The target was large ribosomal subunit protein uL24.

Target sequence: MARAKRPDASVAVAKPHVKRGDTVQVLSGKDRGKRGTVKSVSPKNGTATVEGLNIVKRHTKPRPAGGAMSSTEAGGIIEKESPLRLSKLMYVCPKCQAPSRTKSEVHAGVRERVCRRCGEVAERPGKG

Starting minibinder: GPYDYRFYRDVARANLRVLEEGKGLSEQRLVNLFYNAFQEISKRYGIREDDASYKVLRALVKILRRFIREGKYSFSERDVEEVVEELIRELNQ

Modelled complex:
């Protein structure tokens, strides 16, 4: 009868509101107000990575052999996007150039995301 | 338009530089960078992110996307002036 919270369940998002390839705007934190393209989405962690945002520096460490200490100072520095909480992200409509909510509609028998601001279909690549 | 002429010139100049430095990036990536530069300058001028500023942004992005599609990635100060003139014309329609 364990009542302990499961952090994984409390952070998971079954139906993320953004998809890889979407433009999103960051609503809070150090990148607030900036936009980027979603590189990946982790529903399990409730996060996404966004190109060029939430960049962290990581020191690459050579293989941990006995001499690893001497090579730590010679390790490289890489920059990559650290995951952002999905709750910090809002879809940006490419037609409106504004953050907007989406809704699901059926158009010609196909379920699509549409921008609540202008009604444009968010998932039709190649439509103007 | 409703804003200082220097605002229009600064966003035009900054975004033409973004375009020059971003040759080879996708249109989507460039448009995101255009927005980021636009907002940075908007903050300097005390311009809030609202429907009026989005109207300017949409007009500016329309002009810059034309340059991308024409393959134009090199700009002079004359081009900055022409972008500002076109931007103001778009906003007065």
């Amino acid at each position: 009868m364990a009542r302990a919270k499961r952090p994984d369940a409390s952070v998971a998002v079954a139906k993320p509101h953004v998809k890889r390839g979407d433009t999103v705007q960051v609503l809070s934190g150090k990148d607030r107000g900036k936009r980027g393209t979603v590189k990946s989405v982790s529903p399990k962690n409730g996060t996404a990575t966004v190109e060029g945002l939430n960049i962290v520096k990581r020191h690459t460490k050579p293989r941990p052999a006995g001499g690893a200490m001497s090579s730590t100072e010679a390790g490289g520095i890489i920059e990559k996007e650290s995951p952002l909480r999905l709750s910090k992200l809002m879809y940006v409509c490419p037609k409106c150039q504004a953050p907007s909510r989406t809704k699901s509609e059926v158009h010609a028998g196909v379920r699509e995301r549409v921008c609540r601001r202008c009604g444009e279909v968010a998932e039709r690549p190649g439509k103007g | 338009g409703p804003y200082d002429y220097r605002f229009y010139r600064d966003v035009a100049r900054a975004n033409l530089r973004v375009l020059e430095e971003g040759k080879g990036l996708s249109e989507q990536r460039l448009v995101n960078l255009f927005y980021n530069a636009f907002q940075e300058i908007s903050k300097r001028y005390g311009i809030r992110e609202d429907d009026a500023s989005y109207k300017v942004l949409r007009a500016l992005v329309k002009i810059l996307r034309r340059f991308i599609r024409e393959g134009k990635y090199s700009f002079s100060e004359r081009d900055v002036e022409e972008v500002v003139e076109e931007l103001i014309r778009e906003l007065n329609q």

All structures and outcomes here came from computation, and none was measured in an experiment.

The first round paired V31L with N36W, and the variant was predicted to come out far behind the starting design. On binder helix 2, V31 had grazed target Q97, while N36 lay against target K34 and hydrogen-bonded to the backbone of R35. The mutant could not be placed reliably on the target. Trading a small amide for a bulky indole may have done the damage, but the two mutations were not separated.

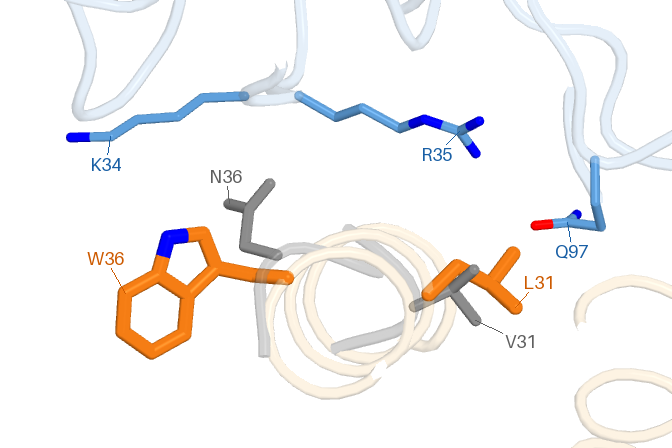
V31L and N36W near target K34, R35 and Q97, with old side chains in gray, new ones in orange and target residues in blue. In every panel, a dashed line is a polar contact in that particular model; a bond that most other predictions lack is treated as absent in the text.

With E49K, the target was expected to be held more weakly than by the starting design. The glutamate, in the binder loop between helices 2 and 3, had hydrogen-bonded to target Q25, whereas lysine only brushed Q25 and G33. Binder Y35 also lost its hold on Q25. Lysine cannot accept a hydrogen bond as a carboxylate does, which probably unsettled this polar cluster.

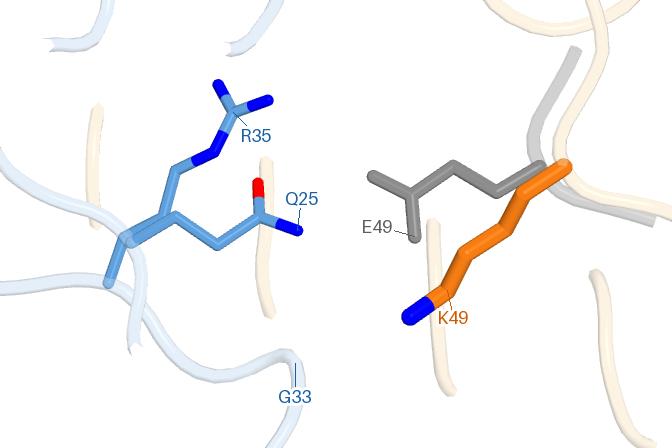
E49K beside target Q25, G33 and R35.

With R29K introduced, the predicted affinity rose, and this became the best design so far. On helix 2, both arginine and lysine rested against target E51 and formed a salt bridge with it. The charge pairing survived, but the contacts did not explain why lysine did better.

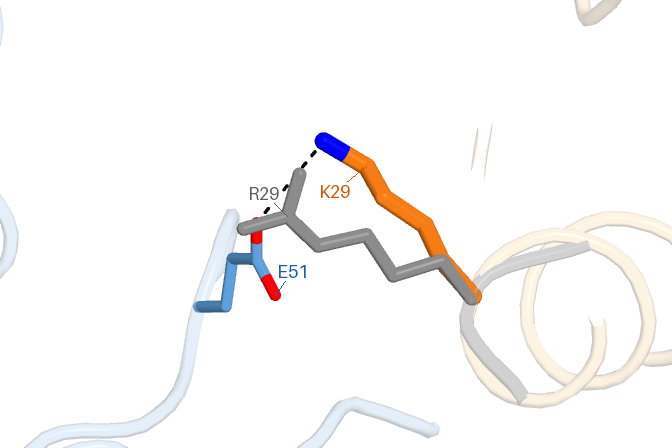
R29K beside target E51.

In this binder, Q39Y boosted predicted binding and was kept alongside R29K. The glutamine on helix 2 had scarcely reached target G33, but tyrosine settled against it. Glycine leaves the backbone exposed, and a flat ring probably covered that surface better.

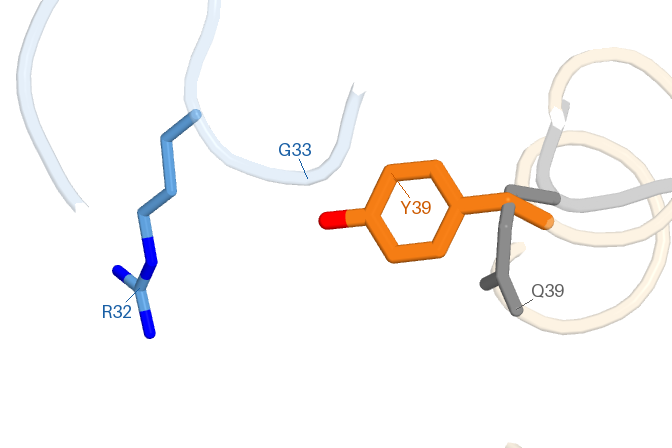
Q39Y next to target R32 and G33.

Given E49R, the binder was expected to bind worse than the best design so far. The loop gave up its hydrogen bond to target Q25, and arginine instead lay against target G33 and bonded to its backbone. Binder Y39 lost its contact with that same glycine, suggesting that the two side chains competed for one spot.

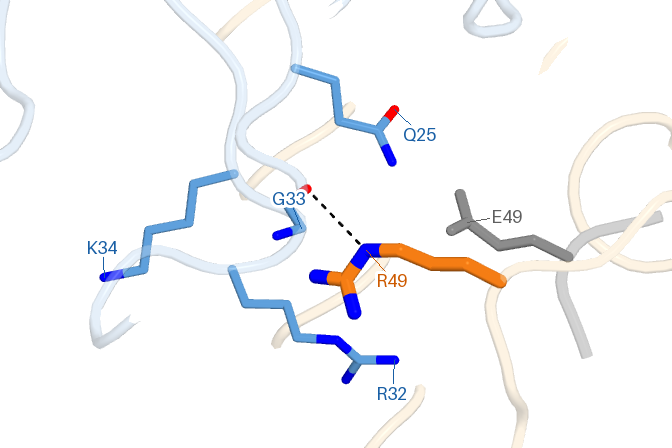
E49R with target Q25, R32, G33 and K34.

Following R65Y, the modelled complex was less stable, so arginine stayed. From helix 3, it had only skimmed target P94 and Q97, and tyrosine made no lasting contact at all. A long, flexible hydrogen-bond donor may suit this target loop better than a rigid ring.

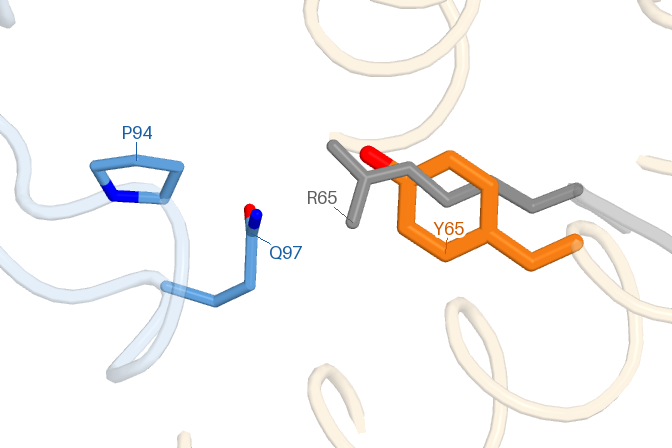
R65Y near target P94 and Q97.

Tested together, K29Y, Y39Q and K72R were predicted to fall behind the best design so far. Binder position 29 lost touch with target E51, position 39 kept only a glancing contact with target G33, and loop position 72 engaged the target with neither side chain. Binder N32 and N36 also lost hydrogen bonds to target T23 and R35. The helix 2 mutations seemed the likelier cause, though neither could be singled out.

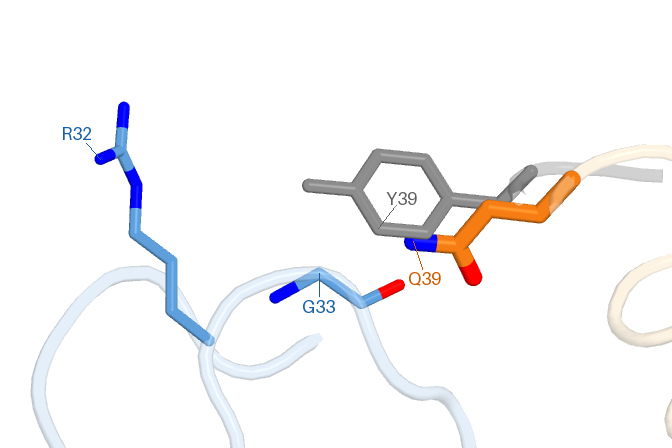
Y39Q next to target R32 and G33.

Were D51Y adopted, the binder's grip on the target was predicted to weaken. The aspartate on helix 3 had formed a salt bridge with target R117, and the neutral tyrosine found no stable partner. Binder R58 also lost its hydrogen bond to the backbone of target C96, so the charge pair may have helped position this helix.

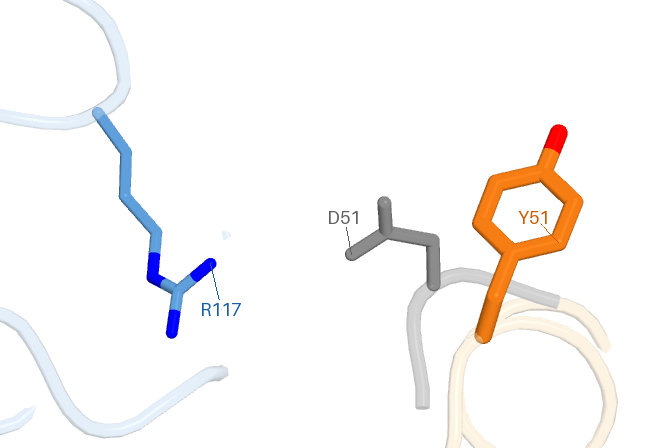
D51Y beside target R117.

With K29Y introduced alone, the computed affinity fell sharply. Tyrosine still leaned on target E51, but offered no positive charge to complement it. Farther away, binder Y39 slipped off target G33 and binder L57 off target Q97. Since arginine and lysine had both paired with E51, charge appeared to matter more here than simple contact.

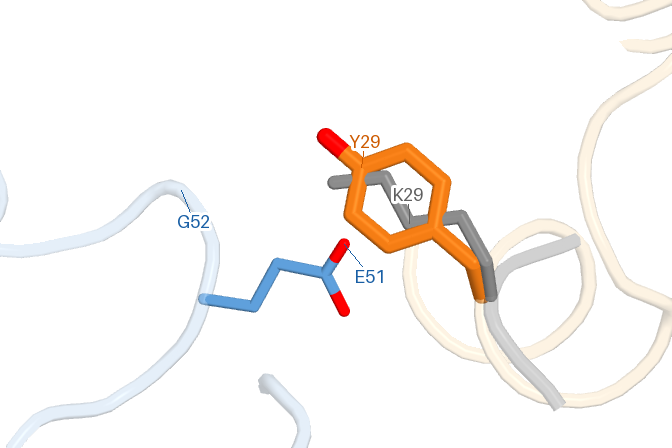
K29Y with target E51 and G52.

The mutation Y54F reduced predicted binding and was dropped. On helix 3, either ring sat against target A98 and P99, a nonpolar patch well suited to an aromatic side chain. Only the hydroxyl had been removed, and the contacts gave no reason for its importance.

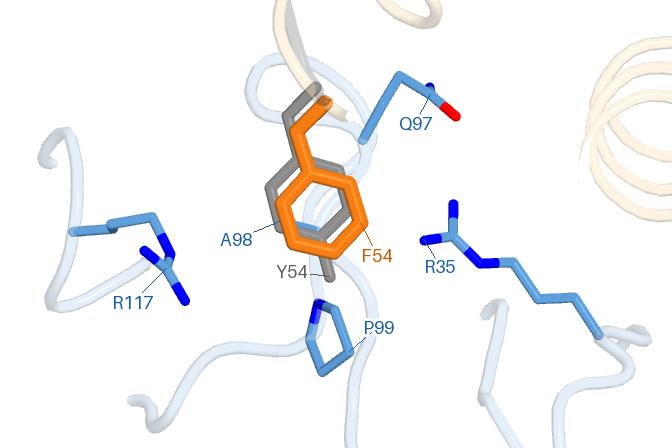
Y54F among target R35, Q97, A98, P99 and R117.

A binder given L57E was predicted to bind the target worse. The leucine on helix 3 had nestled against target Q97, a contact that glutamate did not maintain. Binder Y35 also lost its hydrogen bonds to target Q25 and G33 and its packing against K34. A carboxylate is costly to remove from water and was probably a poor substitute for a hydrophobic surface here.

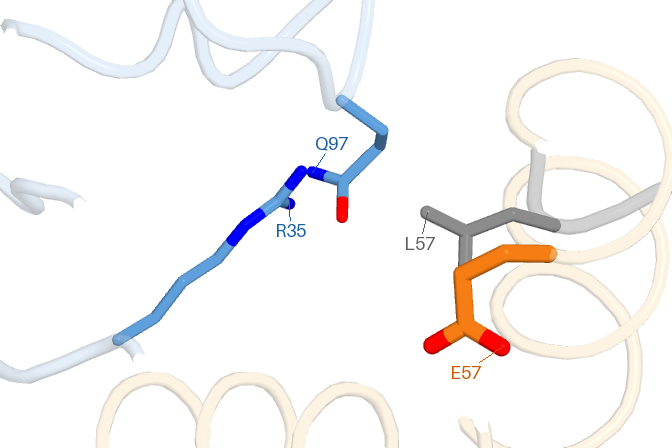
L57E near target R35 and Q97.

After V31A and Y39W, the complex was computed to be much less stable. Alanine, like valine, only grazed target Q97. Tryptophan failed to keep the tyrosine's contact with target G33, and binder L57 came away from Q97. The indole may have been too large, or alanine too small to support its neighbours, and this round could not distinguish the two.

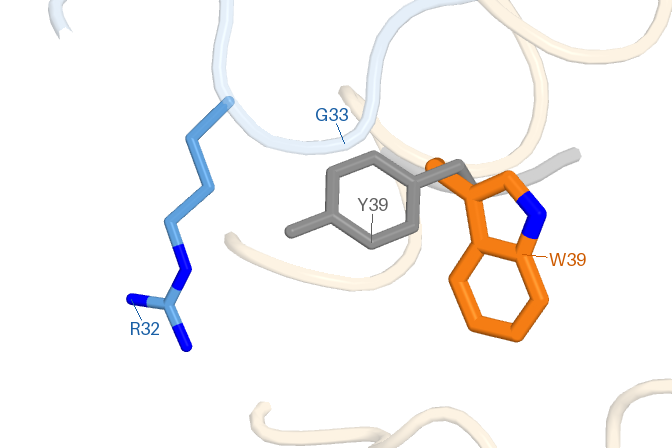
Y39W next to target R32 and G33.

The combination of V31K, Y39K and L57I came out far behind the best design so far in the predictions. Binder V31 and L57 had faced target Q97, and binder Y39 had covered target G33, but the mutant gave no trustworthy binding arrangement to compare. Adding lysines opposite a surface rich in lysine and arginine may have been unfavorable.

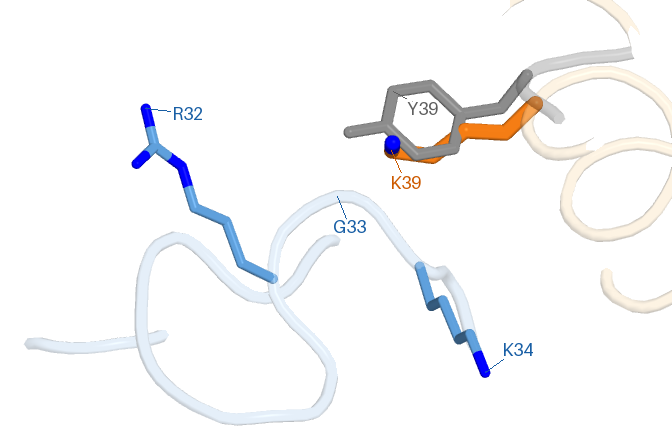
Y39K with target R32, G33 and K34.

With Y39F, E49Y and A52E, the target was expected to be held far more weakly. Phenylalanine still covered target G33, but binder Y49 lost the glutamate's hydrogen bond to target Q25. Position 52 on helix 3 had no persistent contact before or after. Binder Y35 and Q28 also lost hydrogen bonds to target Q25 and G21, and binder D51 its salt bridge to target R117. Removing E49 was a plausible contributor, given its earlier substitutions.

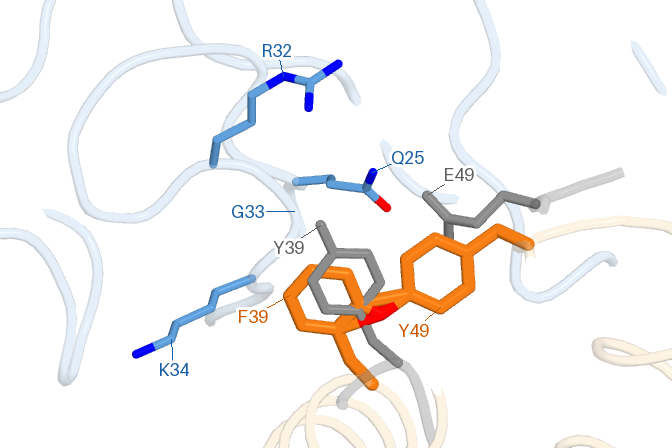
Y39F and E49Y with target Q25, R32, G33 and K34.

When Q28A and R65Y were introduced, the predicted affinity fell steeply. Q28 on helix 2 had hydrogen-bonded to target T23 and the backbone of G21, which alanine's methyl group cannot do. Binder N32 lost its own bond to T23, and binder Y65 again found no partner. R65Y alone had cost less, pointing to a real contribution from the glutamine.

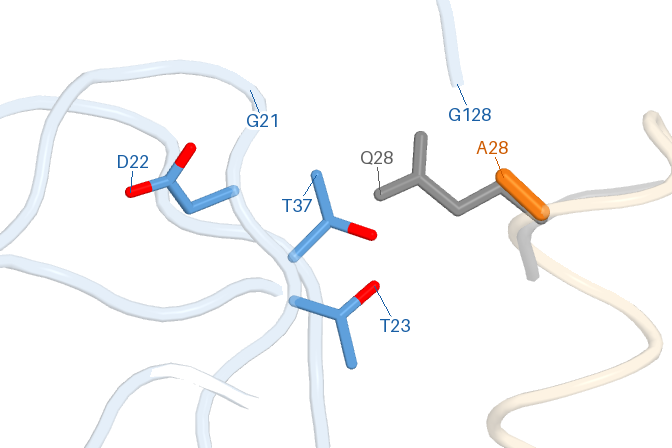
Q28A near target G21, D22, T23 and T37.

Together, A37E and V84I boosted modelled binding, and both joined the best design so far. Neither position, on helices 2 and 4 respectively, was in sustained contact with the target before or after. Binder Y39 and R65 gained hydrogen bonds to the backbone of target R32 and P94. Meanwhile, binder Y35 lost its packing against target K34, D51 its salt bridge to target R117, and R58 its hydrogen bond to target C96. The benefit was presumably indirect and could not be assigned to either mutation.

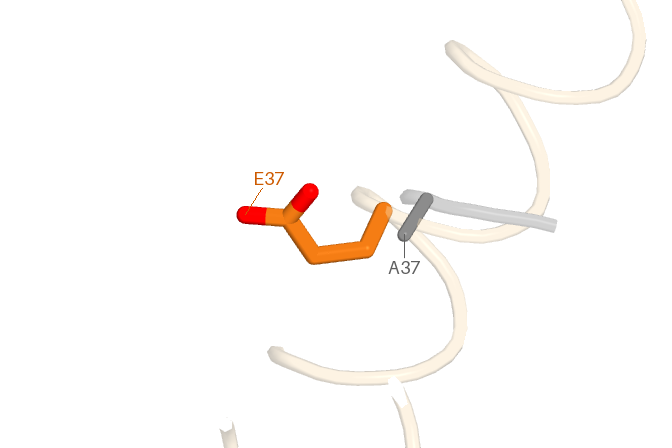
A37E, with no target residue near enough to be drawn.

Given E27P and E40M, both on helix 2, the binder was expected to bind worse. Position 27 made no regular contact either way, but E40 had been forming a salt bridge with target K34, which methionine could not replace. Binder R65 lost its bond to target P94, although binder Y35 and R58 recovered contacts. The missing charge or proline's constraint on the helix could each have been responsible.

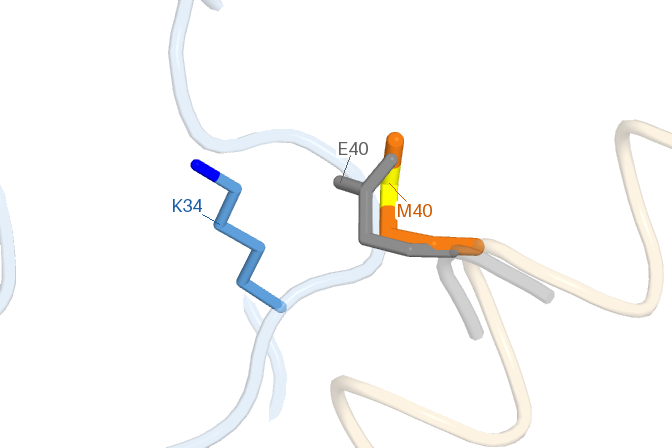
E40M beside target K34.

Following K29Y and Y39Q, the predicted complex was far less stable than that of the best design so far. At binder position 29, a salt bridge with target E51 gave way to packing alone. At position 39, glutamine kept neither the hydrogen bond to the backbone of target R32 nor the contact with G33. Binder N32 and N36 again lost hydrogen bonds, and interactions regained by binder D51 and R58 apparently could not compensate.

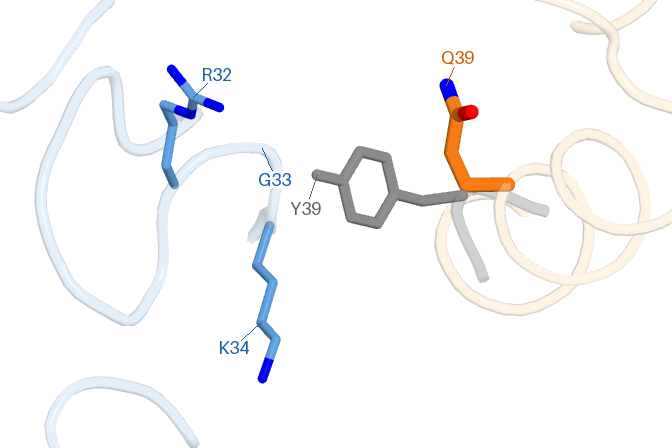
Y39Q with target R32, G33 and K34.

When P2E, L57V and F67L were tested, the variant was predicted to come out ahead, and all three were kept. Valine preserved the hydrophobic contact with target Q97, while binder positions 2, in a loop, and 67, on helix 3, stayed out of the interface. Binder Q28 gained a hydrogen bond to target T37, Y39 settled against target R32, and D51 recovered its salt bridge with target R117, though Y35 lost its bond to target G33. A small shift in how the helices sat could account for this, but no single mutation could be credited.

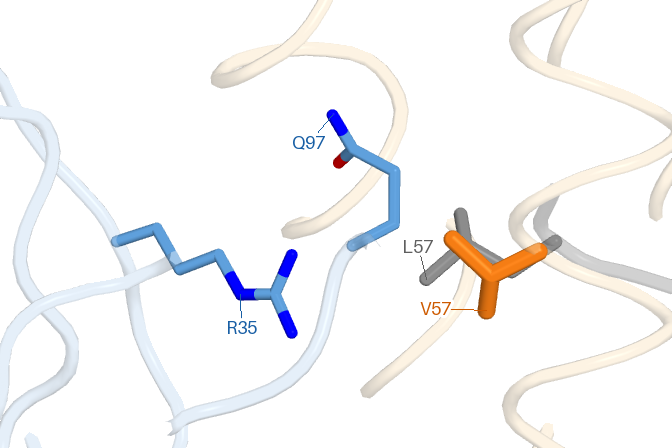
L57V near target R35 and Q97.

That design was the best overall. It carried P2E, R29K, A37E, Q39Y, L57V, F67L and V84I, and was predicted to bind far better than the starting minibinder.

Final sequence: GEYDYRFYRDVARANLRVLEEGKGLSEQKLVNLFYNEFYEISKRYGIREDDASYKVVRALVKILRRLIREGKYSFSERDVEEVIEELIRELNQ

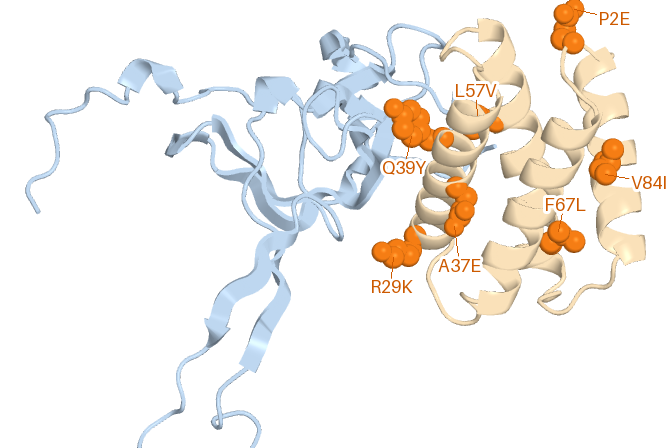
The final complex, with the target in pale blue, the binder in pale orange and side chains that differ from the start as orange spheres.

Against this target, the predictions favored a helix 2 that met the strands with polar side chains. Amides at binder positions 28, 32 and 36 supplied hydrogen bonds to target T23 and T37 and the backbone of G21 and R35, while binder Y35 lay against R35. Position 29 did best with a positive charge, preferably lysine, opposite target E51. Tyrosine was preferred at 39, over target R32 and G33, and glutamate at 40 complemented target K34. In the following loop, the choice was glutamate at 49 for target Q25.

On helix 3, the predictions favored aspartate at 51 for target R117, tyrosine over phenylalanine at 54 for target A98 and P99, and an aliphatic residue at 57 for target Q97, which binder V61 also touched. Binder R58 and R65 reached the backbone of target C96 and P94. The changes to avoid were a positive charge at 49, an acid at 57, tyrosine at 29, 51 or 65, and probably alanine at 28. Tryptophan at 36 or 39 and replacements of V31 were suspect too, although they were tried only alongside other mutations.